A nanobody against a Frankiaceae plasmid stabilization system protein

A tyrosine on a short loop, flanked by glycines, is the most distinctive residue of this site on a plasmid stabilization system protein from Frankiaceae. Around it lie aliphatic side chains and several charged ones.

Target sequence: MARYTIRWVTYAEQQRDTLPSESRHDLEALLNRLINDPRRQGTYDKRTELWRTVFGYGLLTYSIEDRWVTITVLRATWIG

Starting nanobody (VHH) sequence: QVQLQESGGGLVQAGGSLRLSCAASGSTSDIFVMGWYRQAPGKQRELLASIPVNGSTRYADSVKDRFTISRDNAKNTVYLQINSLKPEDTAVYYCNSKTYDGGGEVETYWGQGTQVTVSS

Folding the sequences together gives this model.
């Protein structure tokens, strides 16, 4: 089973860095699940061609590139 | 679009309990968190509890020892068990939901509310 590398676009990295400390556990738990099976963790949206999922009170939007075994996170939004 | 319907309110004596229900219909697959709020006359609406589809529940400090939020995903329904009720708990209780469809903004939907009245 492939183990994906997670990459963060600059915008999402900035969002991640502003997340409250309480989100850390839920985010880390989600990221660990994503690297092993990203298609099981979220829902694909045909309109945007992106995947979405949640970590507690946060939202994650990501893409999957199997050729490079890479998950790219485009947004990490706290709704809190 | 999500529609929310609260039920289970009513008149109860102090020390009693009620279970409130909030049934969601419509685009329920987009819901990622549901919550319970209340608003007493002359006061601001306050969060009591919330339950995300994936993650930890939250409780306001004022109610965490008396209220319990739970979810029945098969019925798209959340519940609020409210125990050891006090006259200060008298309020209209509201359910809300937050949705995200992956391409738009987060949307918030509210129910119409259910009255809880606690007599001394």
């Amino acid at each position: 089973m492939a183990r994906y590398t997670i990459r963060w676009v600059t915008y999402a990295e900035q969002q991640r860095d502003t997340l409250p400390s309480e989100s850390r556990h839920d985010l880390e738990a989600l990221l660990n699940r994503l690297i092993n099976d990203p298609r099981r963790q979220g829902t694909y949206d045909k309109r945007t061609e992106l995947w979405r999922t949640v970590f507690g009170y946060g939202l994650l939007t990501y893409s999957i590139e199997d050729r490079w075994v890479t998950i790219t996170v485009l947004r990490a939004t706290w709704i809190g | 679009q999500v529609q929310l319907q609260e039920s289970g309110g009513g008149l109860v004596q102090a020390g009693g309990s009620l279970r409130l229900s909030c049934a969601a219909s419509g685009s329920t697959s987009d819901i990622f968190v549901m919550g319970w709020y209340r608003q007493a006359p002359g006061k601001q609406r306050e969060l009591l509890a919330s339950i995300p589809v994936n993650g930890s529940t939250r409780y306001a400090d004022s109610v965490k020892d008396r209220f319990t939020i739970s979810r029945d995903n098969a019925k798209n329904t959340v519940y609020l068990q409210i125990n050891s009720l006090k006259p200060e708990d008298t309020a209209v209780y509201y359910c809300n939901s937050k949705t995200y469809d992956g391409g738009g903004e987060v949307e918030t939907y509210w129910g119409q509310g259910t009255q809880v009245t606690v007599s001394s």

All structures and binding effects described here are computed, not measured. Residues are numbered sequentially along each chain, without an antibody numbering scheme, and every mutation is in the binder.

The starting nanobody gathers Val33, Ser50, Pro52 and Arg58 around target Tyr57, while its Phe32 and Tyr100 rest on target Leu59. Each mutant is compared with the baseline, the best design so far.

The first mutant combines R58H, Y100I and G103H. Binder Arg58 forms a salt bridge with target Glu22, lies against Tyr57 and hydrogen-bonds to the Gly80 backbone. In CDR3, Tyr100 contacts target Leu59 and Gly103 grazes target Arg47. The mutant underperforms in silico and cannot be placed reliably. Histidine probably lacks the reach and charge to replace arginine, though the other mutations may contribute.

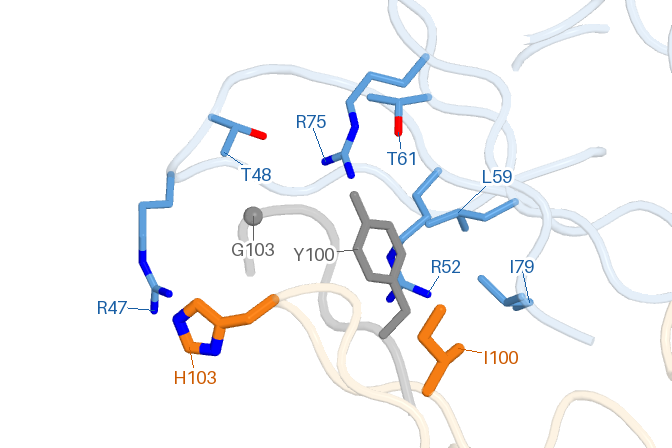
Y100I and G103H near target Arg47 and Leu59, with old side chains gray, new ones orange and target residues blue. Dashes in these pictures mark polar contacts in a single prediction; the discussion ignores those that don't recur across predictions.

F32W, V53I and D101S alter a ring lying on target Val54, Leu59 and Ile79, and two residues that skim target Val54 and Arg52. The computed result is level with the baseline. Trp32 adds contacts with target Tyr57, Gly58 and the Gly56 backbone, suggesting room for a larger ring but no evident benefit.

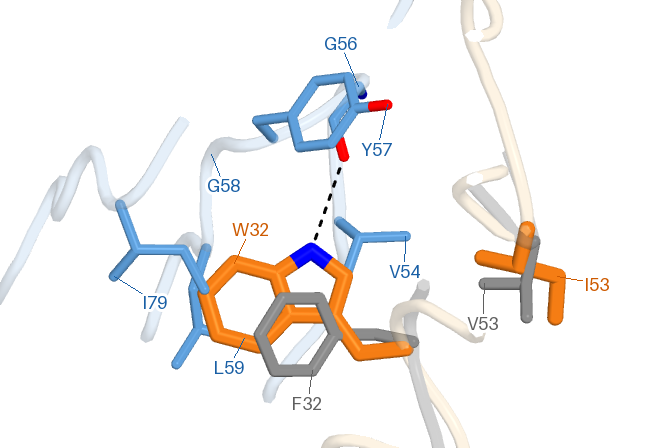
F32W and V53I beside target Val54, Tyr57 and Leu59.

V33K, N54D and R58M change two neighbours of target Tyr57, along with binder Asn54, which hydrogen-bonds to the target backbone at Val54 and Gly56. In silico, the combination underperforms. No dependable pose emerges, perhaps because new charges enter close-fitting positions while the salt bridge to target Glu22 is removed.

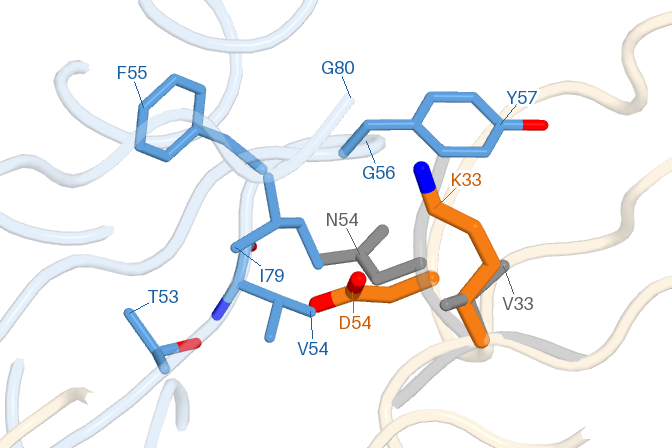
N54D and V33K laid onto the earlier design's pose, with target Val54, Gly56 and Tyr57.

D30E lengthens the binder's salt-bridge partner for target Arg52, while D101Y and G102Y replace residues that only brush that arginine and, for Gly102, target Asp45. The prediction is essentially unchanged. Glu30 keeps the bridge and Tyr102 leans on target Asp45 and Arg47, a polar surface that may offer a ring little reward.

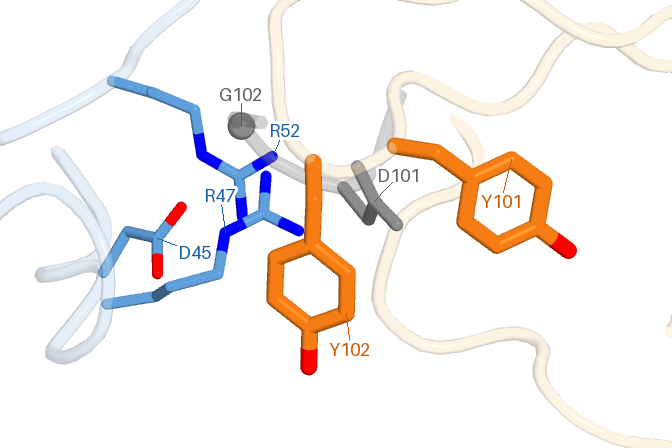
G102Y and D101Y near target Asp45, Arg47 and Arg52, with the old binder laid onto the new pose.

Next come V33L, K98A and Y100F. Val33 touches target Tyr57, Lys98 has no stable partner, and Tyr100 touches target Leu59. This mutant matches the baseline in silico. It adopts a different pose, with Leu33 on target Leu59 and Ile79 and Phe100 on target Arg52 and Leu59, apparently trading one packing arrangement for a comparable one.

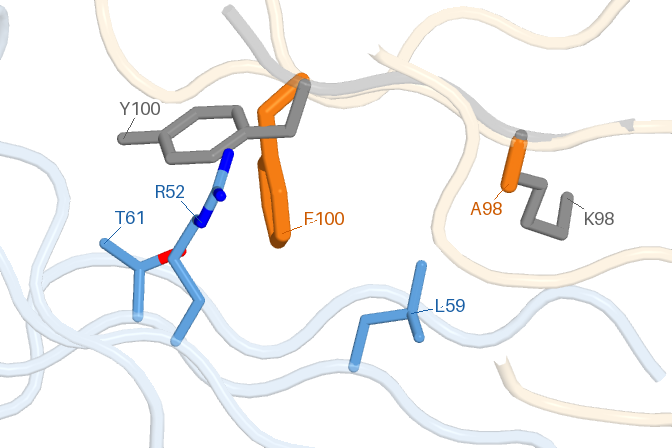
Y100F and K98A near target Arg52 and Leu59, with the old binder laid onto the new pose.

I51L, N54L and R58Y all fall in CDR2, where Ile51 grazes target Tyr57, Asn54 bonds to the target backbone and Arg58 pairs with target Glu22. Together they underperform in silico, leaving the pose uncertain. A likely cost is that leucine has no side-chain hydrogen bond to offer and tyrosine no positive charge.

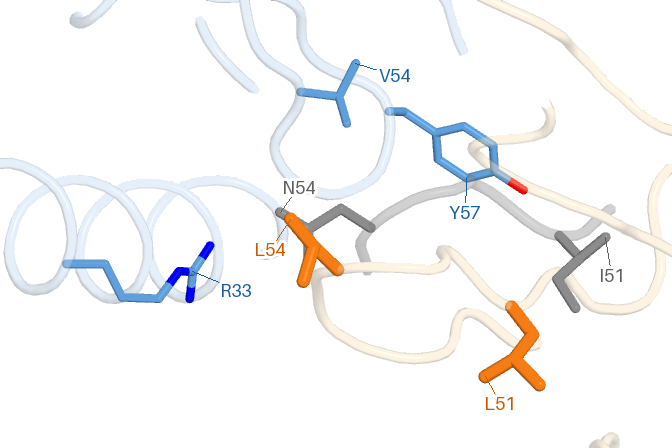
N54L and I51L with target Arg33, Val54 and Tyr57.

N54L returns with Y100Q and D101Y, at positions contacting the target's backbone, Leu59 and, lightly, Arg52. The mutant underperforms in silico and has no settled pose. Since binder Arg58 is intact, the loss of the Asn54 amide or the Tyr100 ring is a plausible cause.

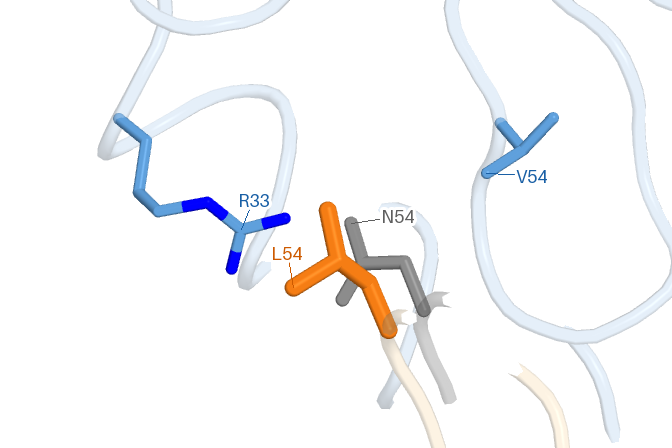
N54L beside target Arg33 and Val54.

S29A, G102D and G103A affect loosely engaged positions: Ser29 has no steady contact, and the glycines skim target Asp45, Arg52 and Arg47. The computed outcome is a tie. Asp102 forms a salt bridge with target Arg52 but sits near target Asp45, so attraction and repulsion may cancel.

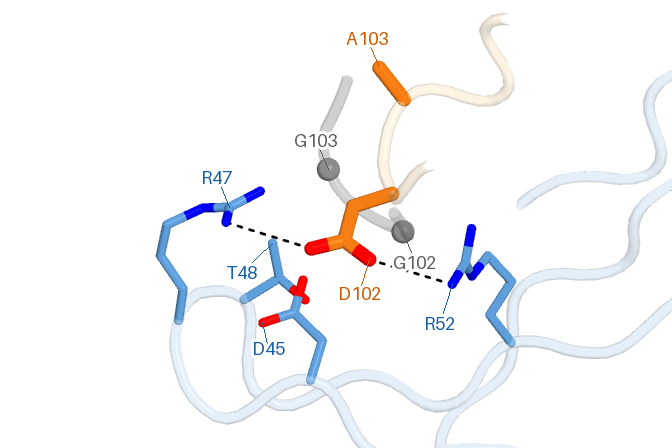
G102D and G103A among target Asp45, Arg47 and Arg52.

S56T, K98Y and G103Y replace a serine grazing target Asp26 and Tyr57, the unpartnered lysine, and the glycine near target Arg47. This mutant outperforms the starting design in silico and becomes the baseline. Thr56 makes a backbone hydrogen bond with target Tyr57, Tyr98 covers target Ile79, and Tyr103 meets target Thr48 and makes a backbone bond with Arg75. Elsewhere, binder Ser29, Asp30 and Val33 gain contacts with target Arg52, Arg47 and Ile79, respectively. The broader interface probably helps, though no single mutation can be credited.

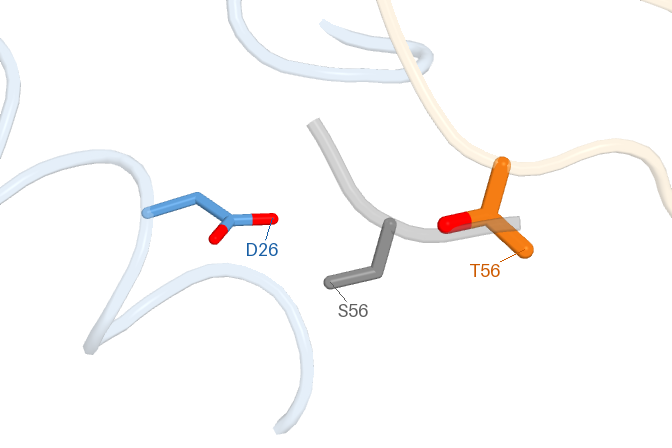
S56T with target Asp26.

On this baseline, D30K reverses a charge paired with target Arg47 and Arg52. F32Y adds a hydroxyl to the ring on target Val54, Leu59 and Ile79, and Y100F removes one from the ring on target Arg52 and Leu59. In silico, the set underperforms. Lys30 finds no partner, Tyr32 loses target Leu59, and binder Ser29 loses its backbone bond. Repulsion from the arginines and a hydroxyl on a nonpolar patch are both plausible costs.

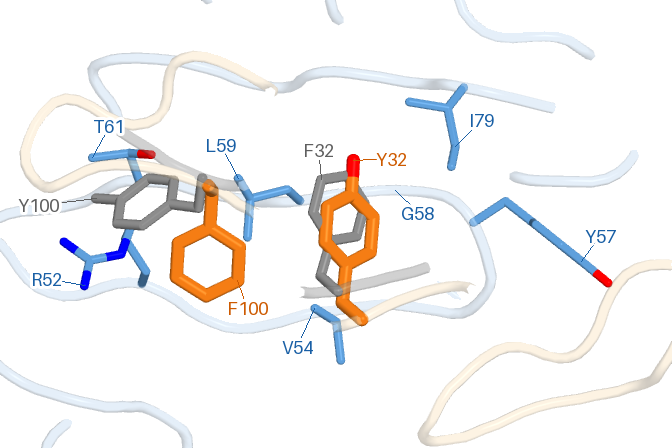
F32Y and Y100F near target Arg52, Val54, Leu59 and Ile79.

Y98T, D101E and G102N change the ring on target Ile79, an aspartate grazing target Arg47, and a glycine with a backbone bond to target Thr48. The result underperforms in silico. Thr98 still reaches Ile79, but Asn102 merely rests against Thr48, and the contacts recently gained by binder Ser29, Asp30 and Val33 disappear. A smaller residue at 98 or a less flexible one at 102 may seat the nanobody less well.

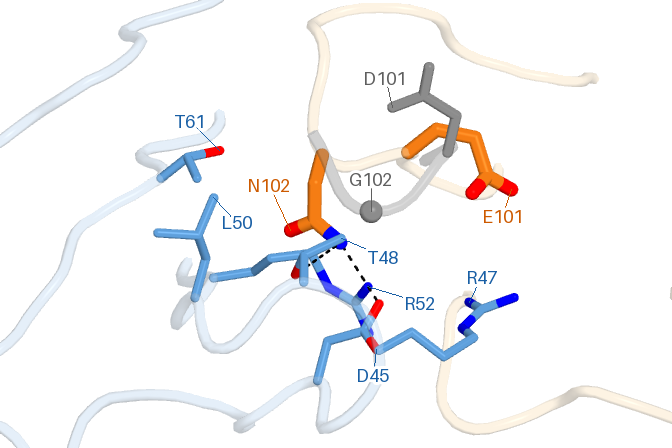
G102N and D101E near target Arg47, Thr48 and Arg52.

D30Y, V33L and G104K replace the partner of target Arg47 and Arg52, the valine on target Tyr57 and Ile79, and a glycine with a backbone bond to target Thr77. This mutant underperforms heavily in silico. Without a trustworthy pose the cause is unclear, although all three mutations add bulk and could crowd the interface.

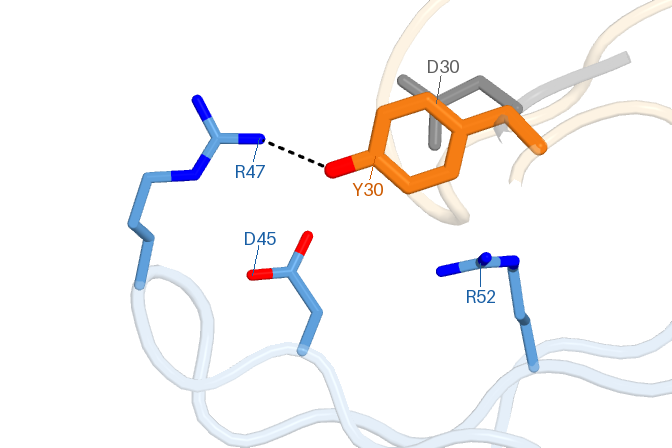
D30Y beside target Asp45, Arg47 and Arg52.

D30N neutralizes the same aspartate, accompanied by Y100F at target Arg52 and Leu59 and V106I at target Ile79. The mutant outperforms the baseline by a wide margin in silico, and all three mutations carry forward. Phe100 and Ile106 keep their predecessors' partners, while Asn30 gives up both salt bridges and binder Ser29 loses its bond. New hydrogen bonds link binder Asn54 to target Gly56 and binder Asp101 to target Arg52. Better nonpolar packing and small backbone adjustments may outweigh the losses, but the contributions are not separated.

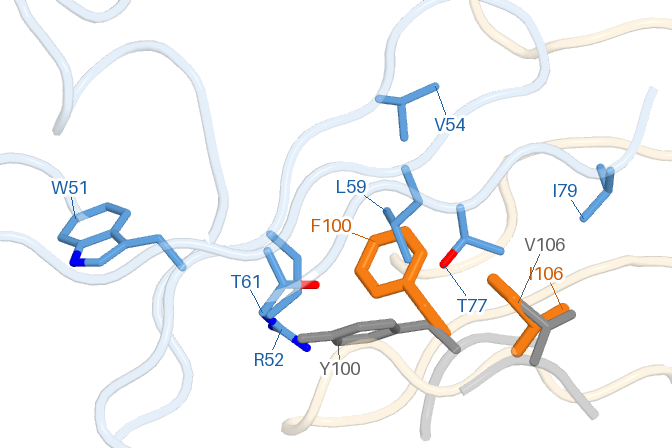
Y100F and V106I with target Arg52, Leu59 and Ile79.

R58K, G102A and Y103F alter the arginine at target Glu22 and Tyr57 and two residues with backbone bonds to target Thr48 and Arg75. In silico, the mutant underperforms badly. Lys58 preserves the salt bridge, but Ala102 and Phe103 both switch their backbone bonds to target Arg52, and binder Phe32, Asp101 and Glu105 each lose a contact. This suggests a displaced CDR3, so the lysine need not be responsible.

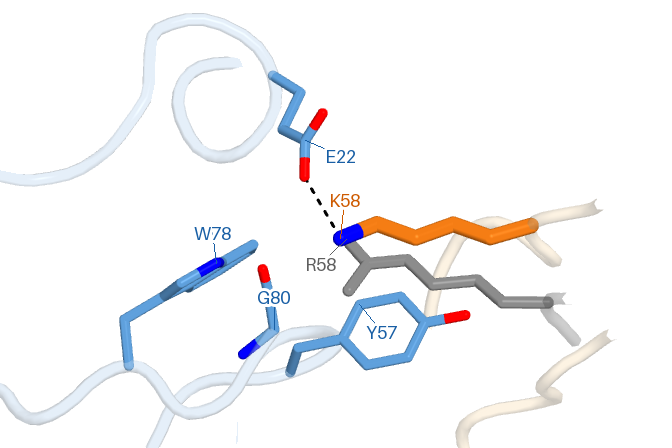
R58K near target Glu22, Tyr57 and Gly80.

I51V, E105I and I106L change a residue skimming target Tyr57, a glutamate that lies along target Arg75 and pairs with its charge, and the isoleucine on target Ile79. The combination outperforms in silico and is kept as the baseline. Ile105 stays against Arg75 without the salt bridge, and Leu106 spans target Thr77 and Ile79. Binder Phe32 extends onto target Tyr57 and Gly58, although binder Ser50 and Asn54 each shed a contact. Wider nonpolar coverage is the likely advantage.

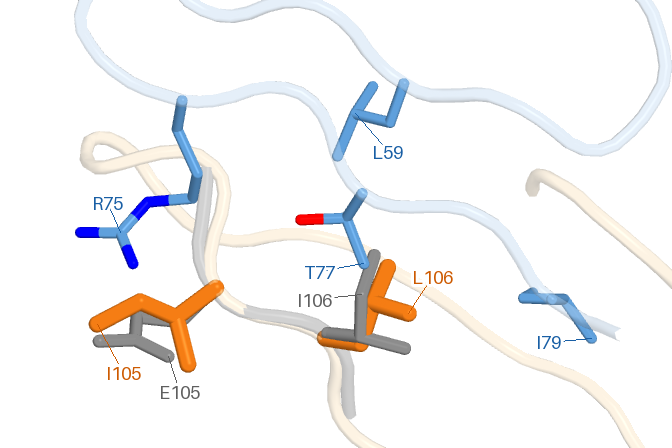
I106L and E105I against target Arg75, Thr77 and Ile79.

F32Y, T57N and Y98D act on that broadly engaged phenylalanine, a threonine brushing target Tyr57, and the ring on target Ile79. The mutant underperforms sharply in silico, with no reliable pose. Placing a hydroxyl and a carboxylate against nonpolar surface is probably costly.

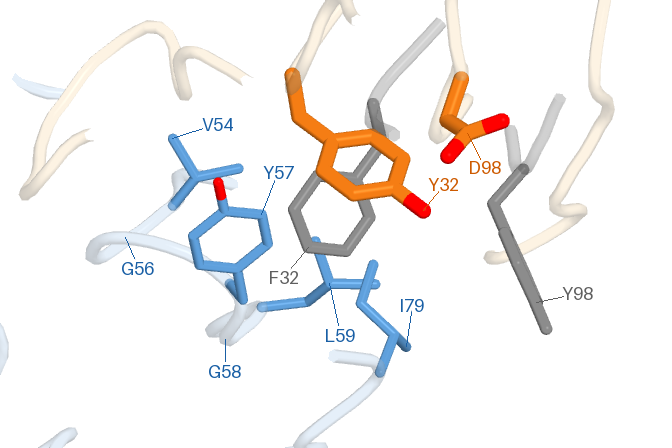
F32Y and Y98D with target Val54, Tyr57, Leu59 and Ile79.

N30Y, R58L and Y98R replace an asparagine now grazing target Arg52, the arginine engaging target Glu22, Tyr57 and the Ile79 backbone, and the tyrosine covering Ile79. It underperforms by a large margin in silico and cannot be positioned with confidence. The likely problems are a lost salt bridge at 58 and a charge on nonpolar surface at 98.

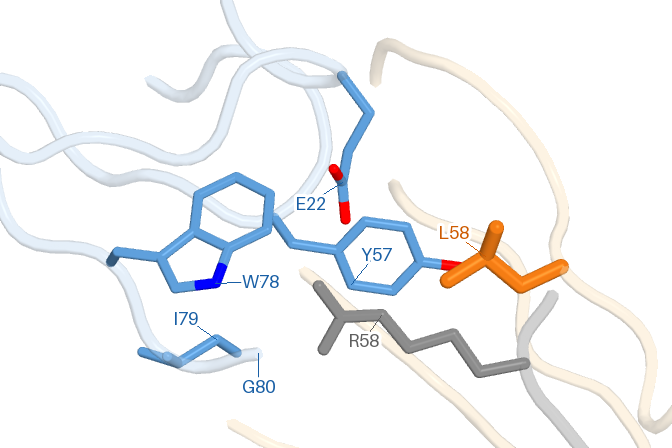
R58L near target Glu22, Tyr57 and Ile79.

The best design overall carries D30N, I51V, S56T, K98Y, Y100F, G103Y, E105I and V106L. It far outperforms the starting nanobody in silico, and its interface is predicted with confidence.

Final sequence: QVQLQESGGGLVQAGGSLRLSCAASGSTSNIFVMGWYRQAPGKQRELLASVPVNGTTRYADSVKDRFTISRDNAKNTVYLQINSLKPEDTAVYYCNSYTFDGYGILETYWGQGTQVTVSS

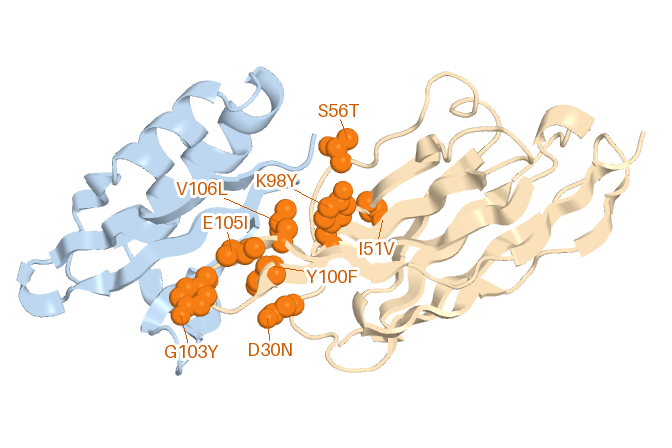
The final complex, with the target pale blue, the binder pale orange and side chains that differ from the start as orange spheres.

The predictions favor a binder that surrounds target Tyr57 and covers the adjoining Val54, Leu59 and Ile79. Binder Val33, Ser50, Pro52, Thr56 and Arg58 hold the tyrosine, with Arg58 also reaching target Glu22. The nonpolar patch suits binder Phe32, aromatic rings at 98 and 100, and an aliphatic residue such as Leu106. Binder Gly102 and Tyr103 supply backbone hydrogen bonds to target Thr48 and Arg75, while neutral Asn30 and Ile105 suggest that salt bridges at those positions are dispensable.

Because the mutations come in groups, each warning is an inference. Every mutant that replaces binder Arg58 or Asn54 underperforms in silico, as does every one with tyrosine at 32, lysine or tyrosine at 30, or no ring at 100. Once CDR3 is bonded along the target, the predictions also favor keeping its glycines at 102 and 104 and avoiding small or charged replacements for Tyr98.